Designing a minibinder against an archaeal exonuclease domain

Target, an archaeal protein annotated as containing a predicted 3'-5' exonuclease PolB-like domain: MNTIIFDLSTEGLDPFKHRIIGITTKSKAEERIFTDRNEKKVLEDFWNYIRKNEIEKLVGFNSDNFDIPMLILRSMRHRIKTEKIQHSDLRKIIFKNDYKKGTLKDFQNLLQIEFPNTGFAKMHMSLLWANNRIKNLEDNLLEDVRVTWLLYNNLNEVGII

Starting binder, 93 residues: SKSLPDQLLDWLEKSSTNEPGFFTEFLSRMQAIVDSVRAGGGDLAAQKKFLLQSVDLFENAFEEEKDDLPEADRKAAEKQYAEVKAEVEEVTN

Predicted starting complex, target first:
């Protein structure tokens, strides 16, 4: 099944109030960043990428609870054609829906994944974005999708997925 | 010459949530803006807008990061945030 890892960066957690700042994807072949001042363009470029590359499944971290609803509602807000796509949430596979355990950082530490950790938080992205201070933002958007990709591969290697 | 919001944003571009006291420093800079609004200084409308934007975004970011903080830093930031949020509401109403 043609599968990619994805992650959203957003202004905040409320899809009725906050916009998507960017979408990142990772596969074995490539990494992609979809970001623009215009949320509609971010979503159009993402869904065009999904169609062009015949992507059948999205994999994320905590994505069934956050990224997927956010993606759907923001696309609906802009009346953007989406695709029927399967999705899977790596956190849900491991912990079911125990929200008190297992952050992405916990898995980064467990798997001894060393990335340059800039400490770039959602507050950096959303506040800087809101004030047109977006220099080097793209470099920091890829950190979570890369960790999620490594988690996906490790779960596959041990036979969980 | 730089506005207090611009000074906060300059600091933010160079800061890291891995540094001890990041959230406390952010909140201290928000407090400086609150104090400016009370004194009638700077661009009043721009400062109020920035404060409201900062409160909304702080809550989202802190909720996601707080469990990674040392307990003392988390508790200090929680207390400071409660005070700052109340003052932001006071000066922006």
């Amino acid at each position: 099944m043609n599968t990619i890892i994805f992650d959203l960066s957003t202004e905040g957690l409320d899809p009725f109030k906050h916009r998507i700042i960017g979408i990142t994807t990772k596969s074995k072949a490539e990494e992609r960043i979809f970001t623009d001042r215009n949320e509609k363009k971010v979503l159009e470029d993402f869904w065009n990428y999904i169609r062009k590359n015949e992507i059948e499944k999205l994999v994320g971290f905590n994505s069934d609870n956050f990224d997927i609803p956010m993606l759907i509602l923001r696309s609906m807000r802009h009346r953007i054609k989406t695709e029927k796509i399967q999705h899977s949430d790596l956190r849900k596979i491991i912990f079911k829906n125990d929200y008190k355990k297992g952050t992405l950082k916990d898995f980064q530490n467990l798997l001894q994944i060393e990335f340059p950790n800039t400490g770039f938080a959602k507050m950096h992205m959303s506040l800087l974005w809101a004030n047109n201070r977006i220099k080097n933002l793209e470099d920091n958007l890829l950190e979570d999708v890369r960790v999620t990709w490594l988690l996906y591969n490790n779960l596959n290697e041990v036979g969980i997925i | 010459s730089k506005s207090l919001p611009d000074q906060l944003l300059d600091w933010l571009e160079k800061s890291s949530t891995n540094e001890p006291g990041f959230f406390t420093e952010f909140l201290s800079r928000m407090q400086a803006i609150v104090d400016s609004v009370r004194a009638g200084g700077g661009d009043l409308a721009a400062q109020k807008k920035f404060l409201l934007q900062s409160v909304d975004l702080f809550e989202n970011a802190f909720e996601e990061e707080k469990d990674d903080l040392p307990e003392a830093d988390r508790k200090a930031a929680e207390k400071q945030y409660a005070e700052v949020k109340a003052e932001v509401e006071e000066v922006t109403n």

The site centres on a target helix carrying Met123, His124, Leu127, Leu128 and Asn131, flanked by Arg133 and a loop bearing Gly12, Leu13 and His18. The binder faces it with three helices and a loop. Nothing here is measured: every structure and outcome is a computed prediction. Each trial makes mutations in the template, the best binder so far, and is compared with it.

Problem 1. Is the binder predicted to attach better after p.Leu12Gln/p.Phe26Tyr?

Solution. No, less well. In binder helix 1, Leu12 rests against target His124, Leu127 and Leu128; glutamine hydrogen-bonds to His124 but leaves both leucines. Tyr26, in helix 2, keeps the phenylalanine's contacts. Lost nonpolar packing is the likely cost, though the mutations are not separated.

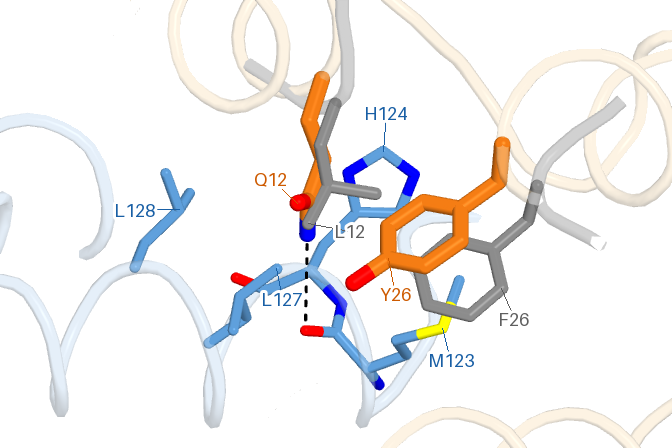
p.Leu12Gln/p.Phe26Tyr beside target Met123, His124, Leu127 and Leu128, with old side chains gray, new ones orange and target residues blue. The close-ups each come from a single predicted structure, whose polar contacts are dashed; some don't hold up in repeat predictions, and the text doesn't count them.

Problem 2. Is p.Leu57Tyr likely to hurt the interaction?

Solution. No, it should help, and it becomes the template. In helix 3, leucine lies against target Ser126 and Leu127. Tyrosine keeps Leu127 and both packs against and hydrogen-bonds to His124, as suits a ring with a polar tip. The binder shifts: its Thr17 trades hydrogen bonds to target Gly119 for contact with Met123, and its Ser15 loses one bond to His124.

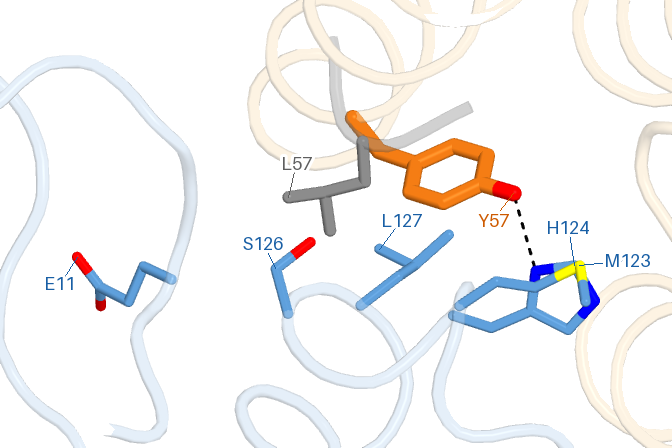
p.Leu57Tyr with target Met123, His124, Ser126 and Leu127.

Problem 3. Is p.Lys14Met predicted to bind worse than the template?

Solution. No, they are comparable, and the template stays. Neither side chain at this helix 1 position makes lasting contact with the target, which probably explains the indifference.

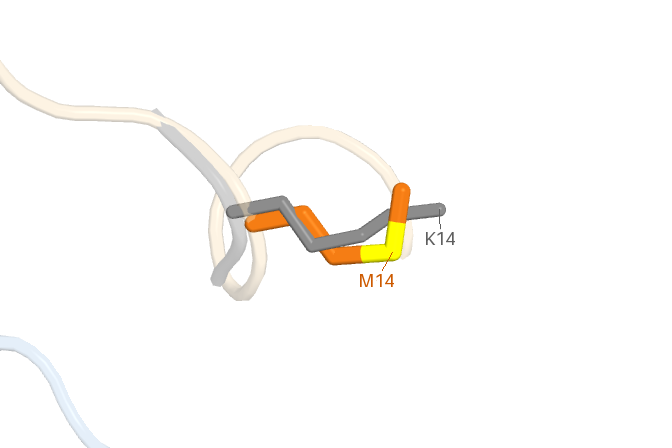
p.Lys14Met, with no target residue close enough to draw.

Problem 4. Does p.Leu9Phe/p.Tyr57Glu improve predicted attachment?

Solution. No, it is far worse, and no reliable bound arrangement emerges. Binder Leu9, in helix 1, normally nestles against target Leu127, Asn131 and Arg133. Phenylalanine may crowd that space, while glutamate replaces the ring beside target Leu127 with a charge. Either or both could be responsible.

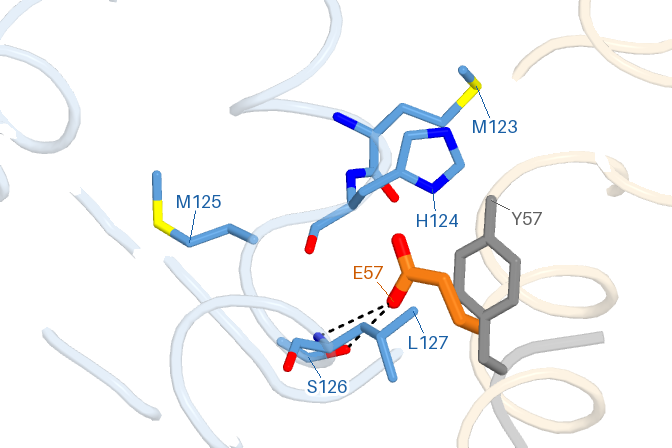
p.Tyr57Glu with target Met123, His124, Ser126 and Leu127.

Problem 5. Would p.Leu9Gly/p.Asp56Gly be expected to harm the interaction?

Solution. Yes, it likely does. Gly9 only grazes target Leu128 and Arg133. In helix 3, Gly56 gives up the aspartate's salt bridge to target Lys17 and its hydrogen bond and packing with His18. Glycine also tends to destabilize helices, so several costs may combine.

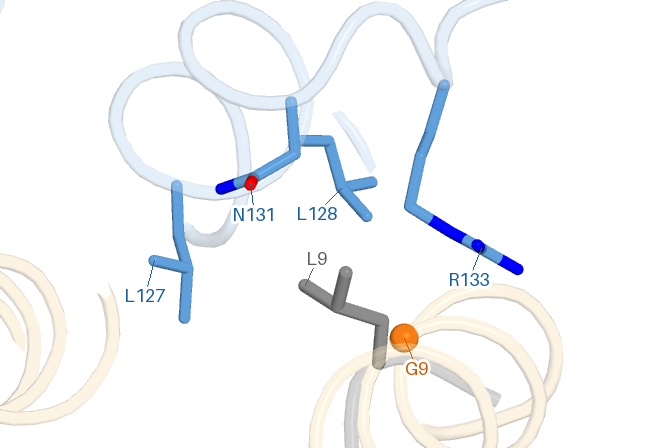
p.Leu9Gly with target Leu127, Leu128, Asn131 and Arg133.

Problem 6. Does p.Phe22Tyr/p.Glu59Ile fall below the template in predicted binding?

Solution. Yes, it is worse. Either ring at position 22 in helix 2 meets target His124, and neither residue at 59 in helix 3 engages the target. Binder Ala61 even gains contact with target Met123, so the contacts do not explain the decline.

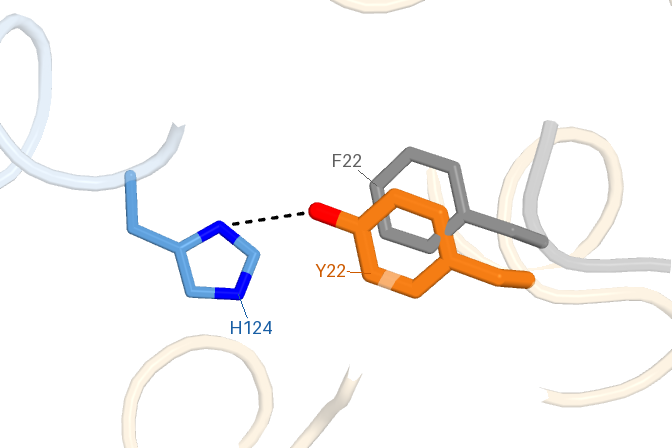
p.Phe22Tyr beside target His124.

Problem 7. Should the binder attach better with p.Leu12Tyr?

Solution. No, predicted attachment weakens. Tyrosine hydrogen-bonds to the backbone of target His124 and keeps Leu128, but loses leucine's packing on His124 and Leu127. The binder loop also suffers, as Ser15 and Thr17 release target His124 and Met123. The larger ring apparently fits this spot poorly.

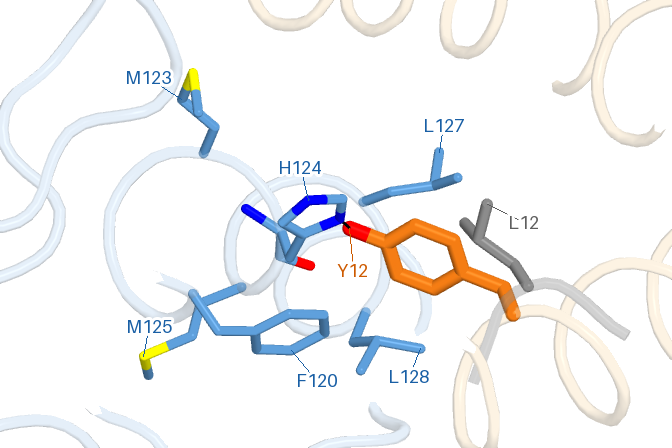
p.Leu12Tyr with target His124, Leu127 and Leu128.

Problem 8. Is p.Asp6Glu likely to damage the interaction?

Solution. No, it probably stays the same, and the template is kept. The longer acid in helix 1 loses the salt bridge to target Arg133, and binder Leu9 slips off target Leu127. Binder Asp10 and Glu13 also pair with that arginine, perhaps making one bridge dispensable.

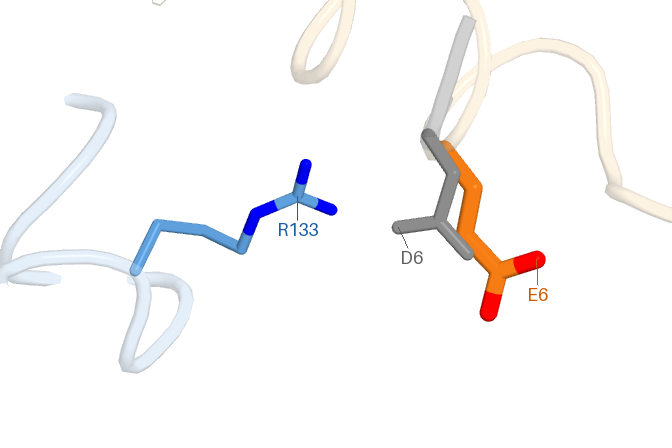
p.Asp6Glu beside target Arg133.

Problem 9. Is p.Ser54Tyr a poorer predicted binder than the template?

Solution. Yes, poorer. Serine in helix 3 scarcely reaches target Leu127. Tyrosine packs against it, but binder Phe50 loses its own contact there. The new ring seems to displace a useful neighbour on an already occupied surface.

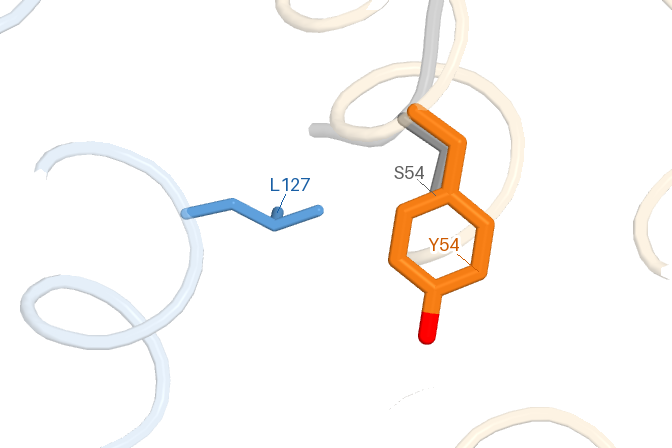
p.Ser54Tyr beside target Leu127.

Problem 10. Does modelled attachment improve after p.Leu9Lys?

Solution. No, it is far worse, with no convincing placement on the target. This single mutation shows how sensitive position 9 is. Lysine would put a positive charge where leucine meets target Leu127 and Arg133, plausibly spoiling nonpolar packing and repelling the arginine.

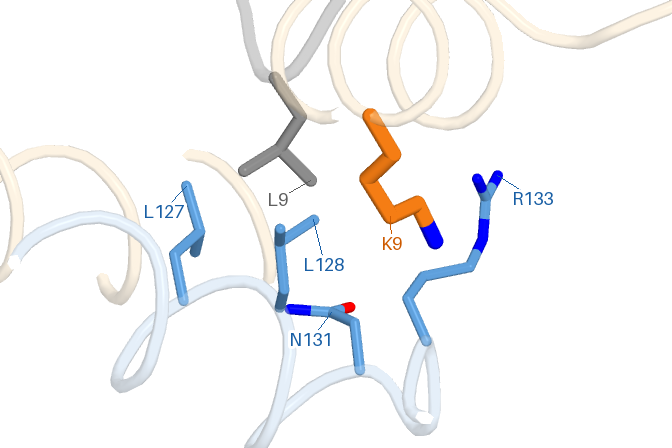
p.Leu9Lys with target Leu127, Leu128, Asn131 and Arg133.

Problem 11. Is p.Asp10Asn/p.Phe50Asn expected to hurt the interaction?

Solution. Yes, it likely hurts. In helix 1, the salt bridge from position 10 to target Arg133 becomes a neutral hydrogen bond. In helix 3, the small, polar Asn50 loses the phenylalanine's contacts with target Leu127 and Asn131. Both losses may contribute.

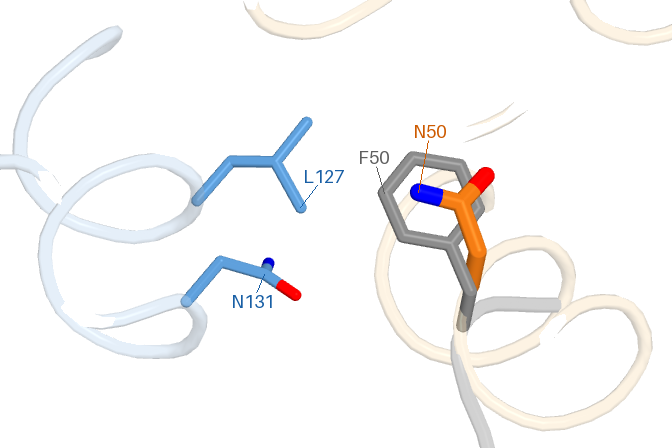
p.Phe50Asn with target Leu127 and Asn131.

Problem 12. Is predicted binding worse for p.Leu9Gln/p.Leu12Pro than for the template?

Solution. Yes, far worse; the binder finds no dependable position. Two leucines that cover target Leu127 disappear together. Glutamine is polar, and proline lacks the backbone hydrogen that a helix needs, so helix 1 may also distort.

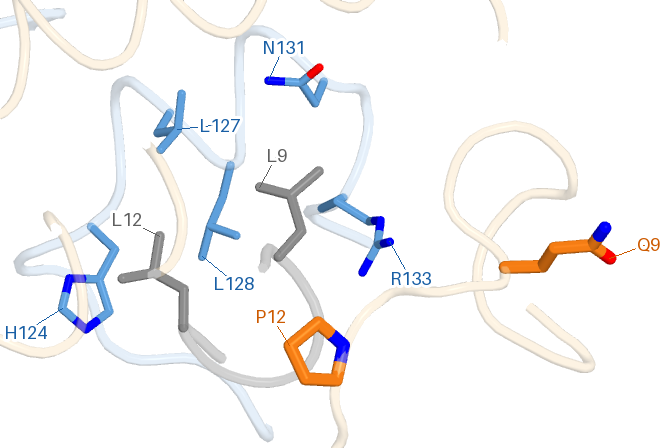
p.Leu9Gln/p.Leu12Pro laid onto the template's pose, with target His124, Leu127, Leu128 and Arg133.

Problem 13. Is attachment predicted to be better with p.Leu9His/p.Leu12Gln?

Solution. No, it is far worse, and the bound position is uncertain. The same two leucines give way to polar residues, this time without proline. This suggests that losing the nonpolar pair over target Leu127 and Leu128 is damaging enough by itself.

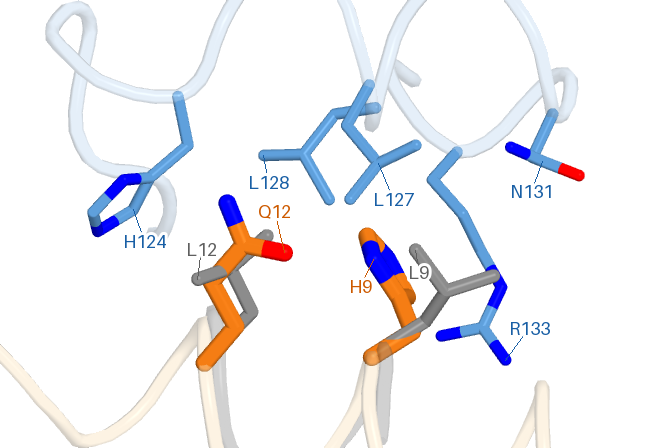
p.Leu9His/p.Leu12Gln laid onto the template's pose, with target His124, Leu127, Leu128 and Arg133.

Problem 14. Is p.Glu25Asp/p.Asn60Leu likely to impair the interaction?

Solution. No, it should help, and both mutations enter the template. In helix 3, Asn60 only brushes the target loop, whereas leucine settles against its Gly12 and Leu13. Binder Glu63 also reaches that Leu13, although binder Asp68 approaches the like-charged target Asp106. Position 25, in helix 2, makes no lasting contact either way, so the new nonpolar packing is the likelier cause.

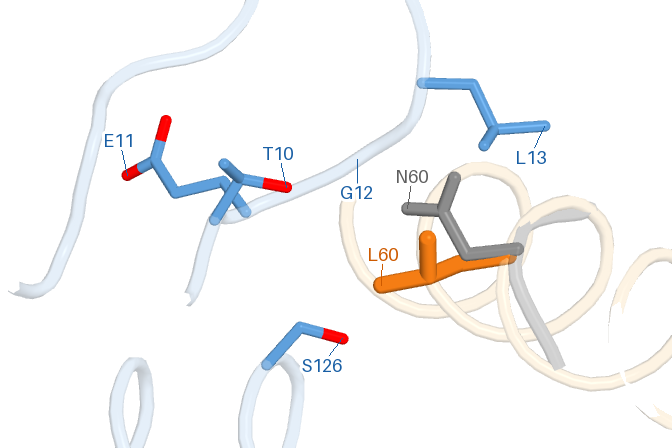
p.Asn60Leu with target Glu11, Gly12 and Leu13, the old binder laid onto the new pose.

Problem 15. Is p.Leu60Ser expected to bind worse than the template?

Solution. Yes, worse. Serine leaves target Gly12 and Leu13 and only skims His18. Binder Glu63 and Asp56 lose their packing on target Leu13 and His18, and the Asp68 charge conflict eases without compensating. Since binder Asp25 is retained, this trial isolates the value of Leu60 over a small polar residue.

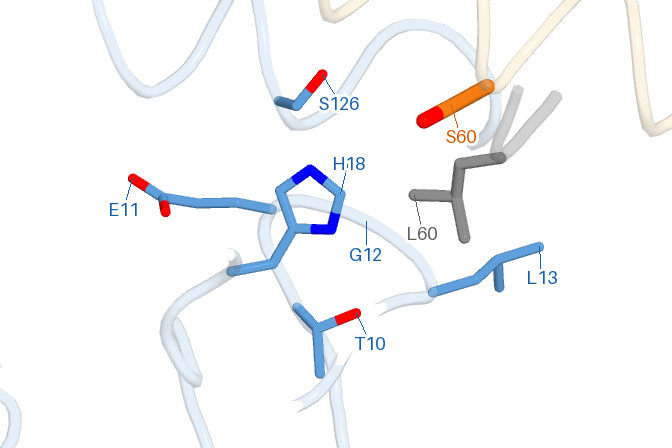
p.Leu60Ser with target Gly12, Leu13 and His18.

Problem 16. Does p.Leu12Ala/p.Tyr57Ile strengthen predicted attachment?

Solution. No, it weakens it. Alanine is too short to retain the packing on target Leu127 and Leu128. Isoleucine contacts target Met123, Ser126 and Leu127 but lacks tyrosine's hydrogen bond to His124. New hydrogen bonds from binder Asp6 and Asp68 to target Arg133 and Thr103 apparently cannot offset loosening both sets of His124 contacts.

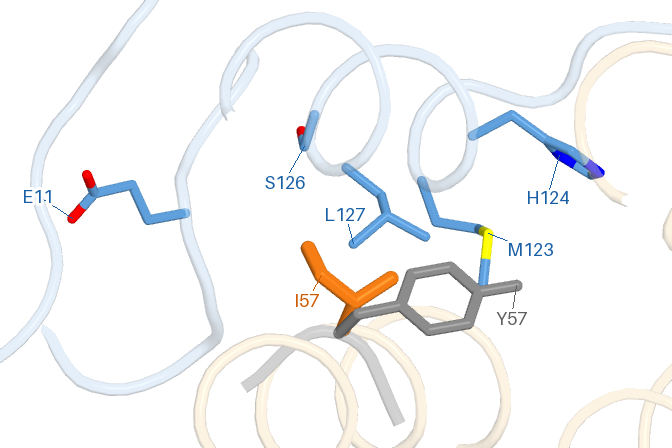
p.Tyr57Ile with target Met123, His124, Ser126 and Leu127.

The best design overall is p.Glu25Asp/p.Leu57Tyr/p.Asn60Leu, predicted to bind far better than the start, with a confidently modelled interface.

Final binder: SKSLPDQLLDWLEKSSTNEPGFFTDFLSRMQAIVDSVRAGGGDLAAQKKFLLQSVDYFELAFEEEKDDLPEADRKAAEKQYAEVKAEVEEVTN

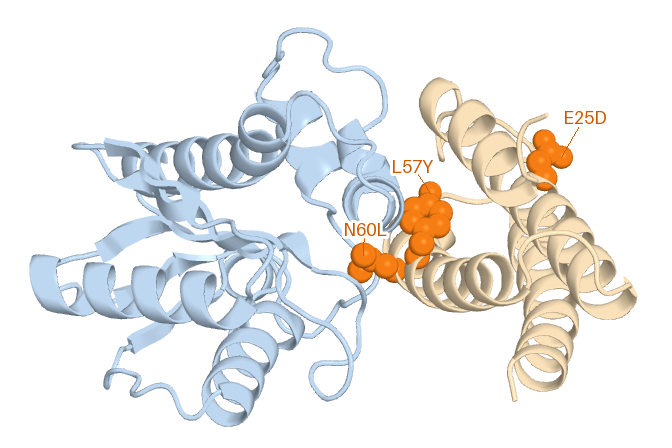
The final complex, target pale blue and binder pale orange, with side chains that differ from the start as orange spheres.

The predictions favor a binder that covers target Leu127 and Leu128 with close-fitting nonpolar side chains: leucines at binder positions 9 and 12, supported by Phe50. They favor tyrosine at 57, which both packs and hydrogen-bonds at target His124, and leucine at 60 against target Gly12 and Leu13. Around this core, binder acids face target Arg133 and binder Asp56 meets target His18, although Asp10, Asp56 and Phe50 are changed only alongside other mutations. Positions 6 and 14 tolerate the substitutions tried. The things to avoid are charged, polar or very small replacements for the interface leucines, and extra bulk at 12 or 54 that disturbs neighbouring contacts.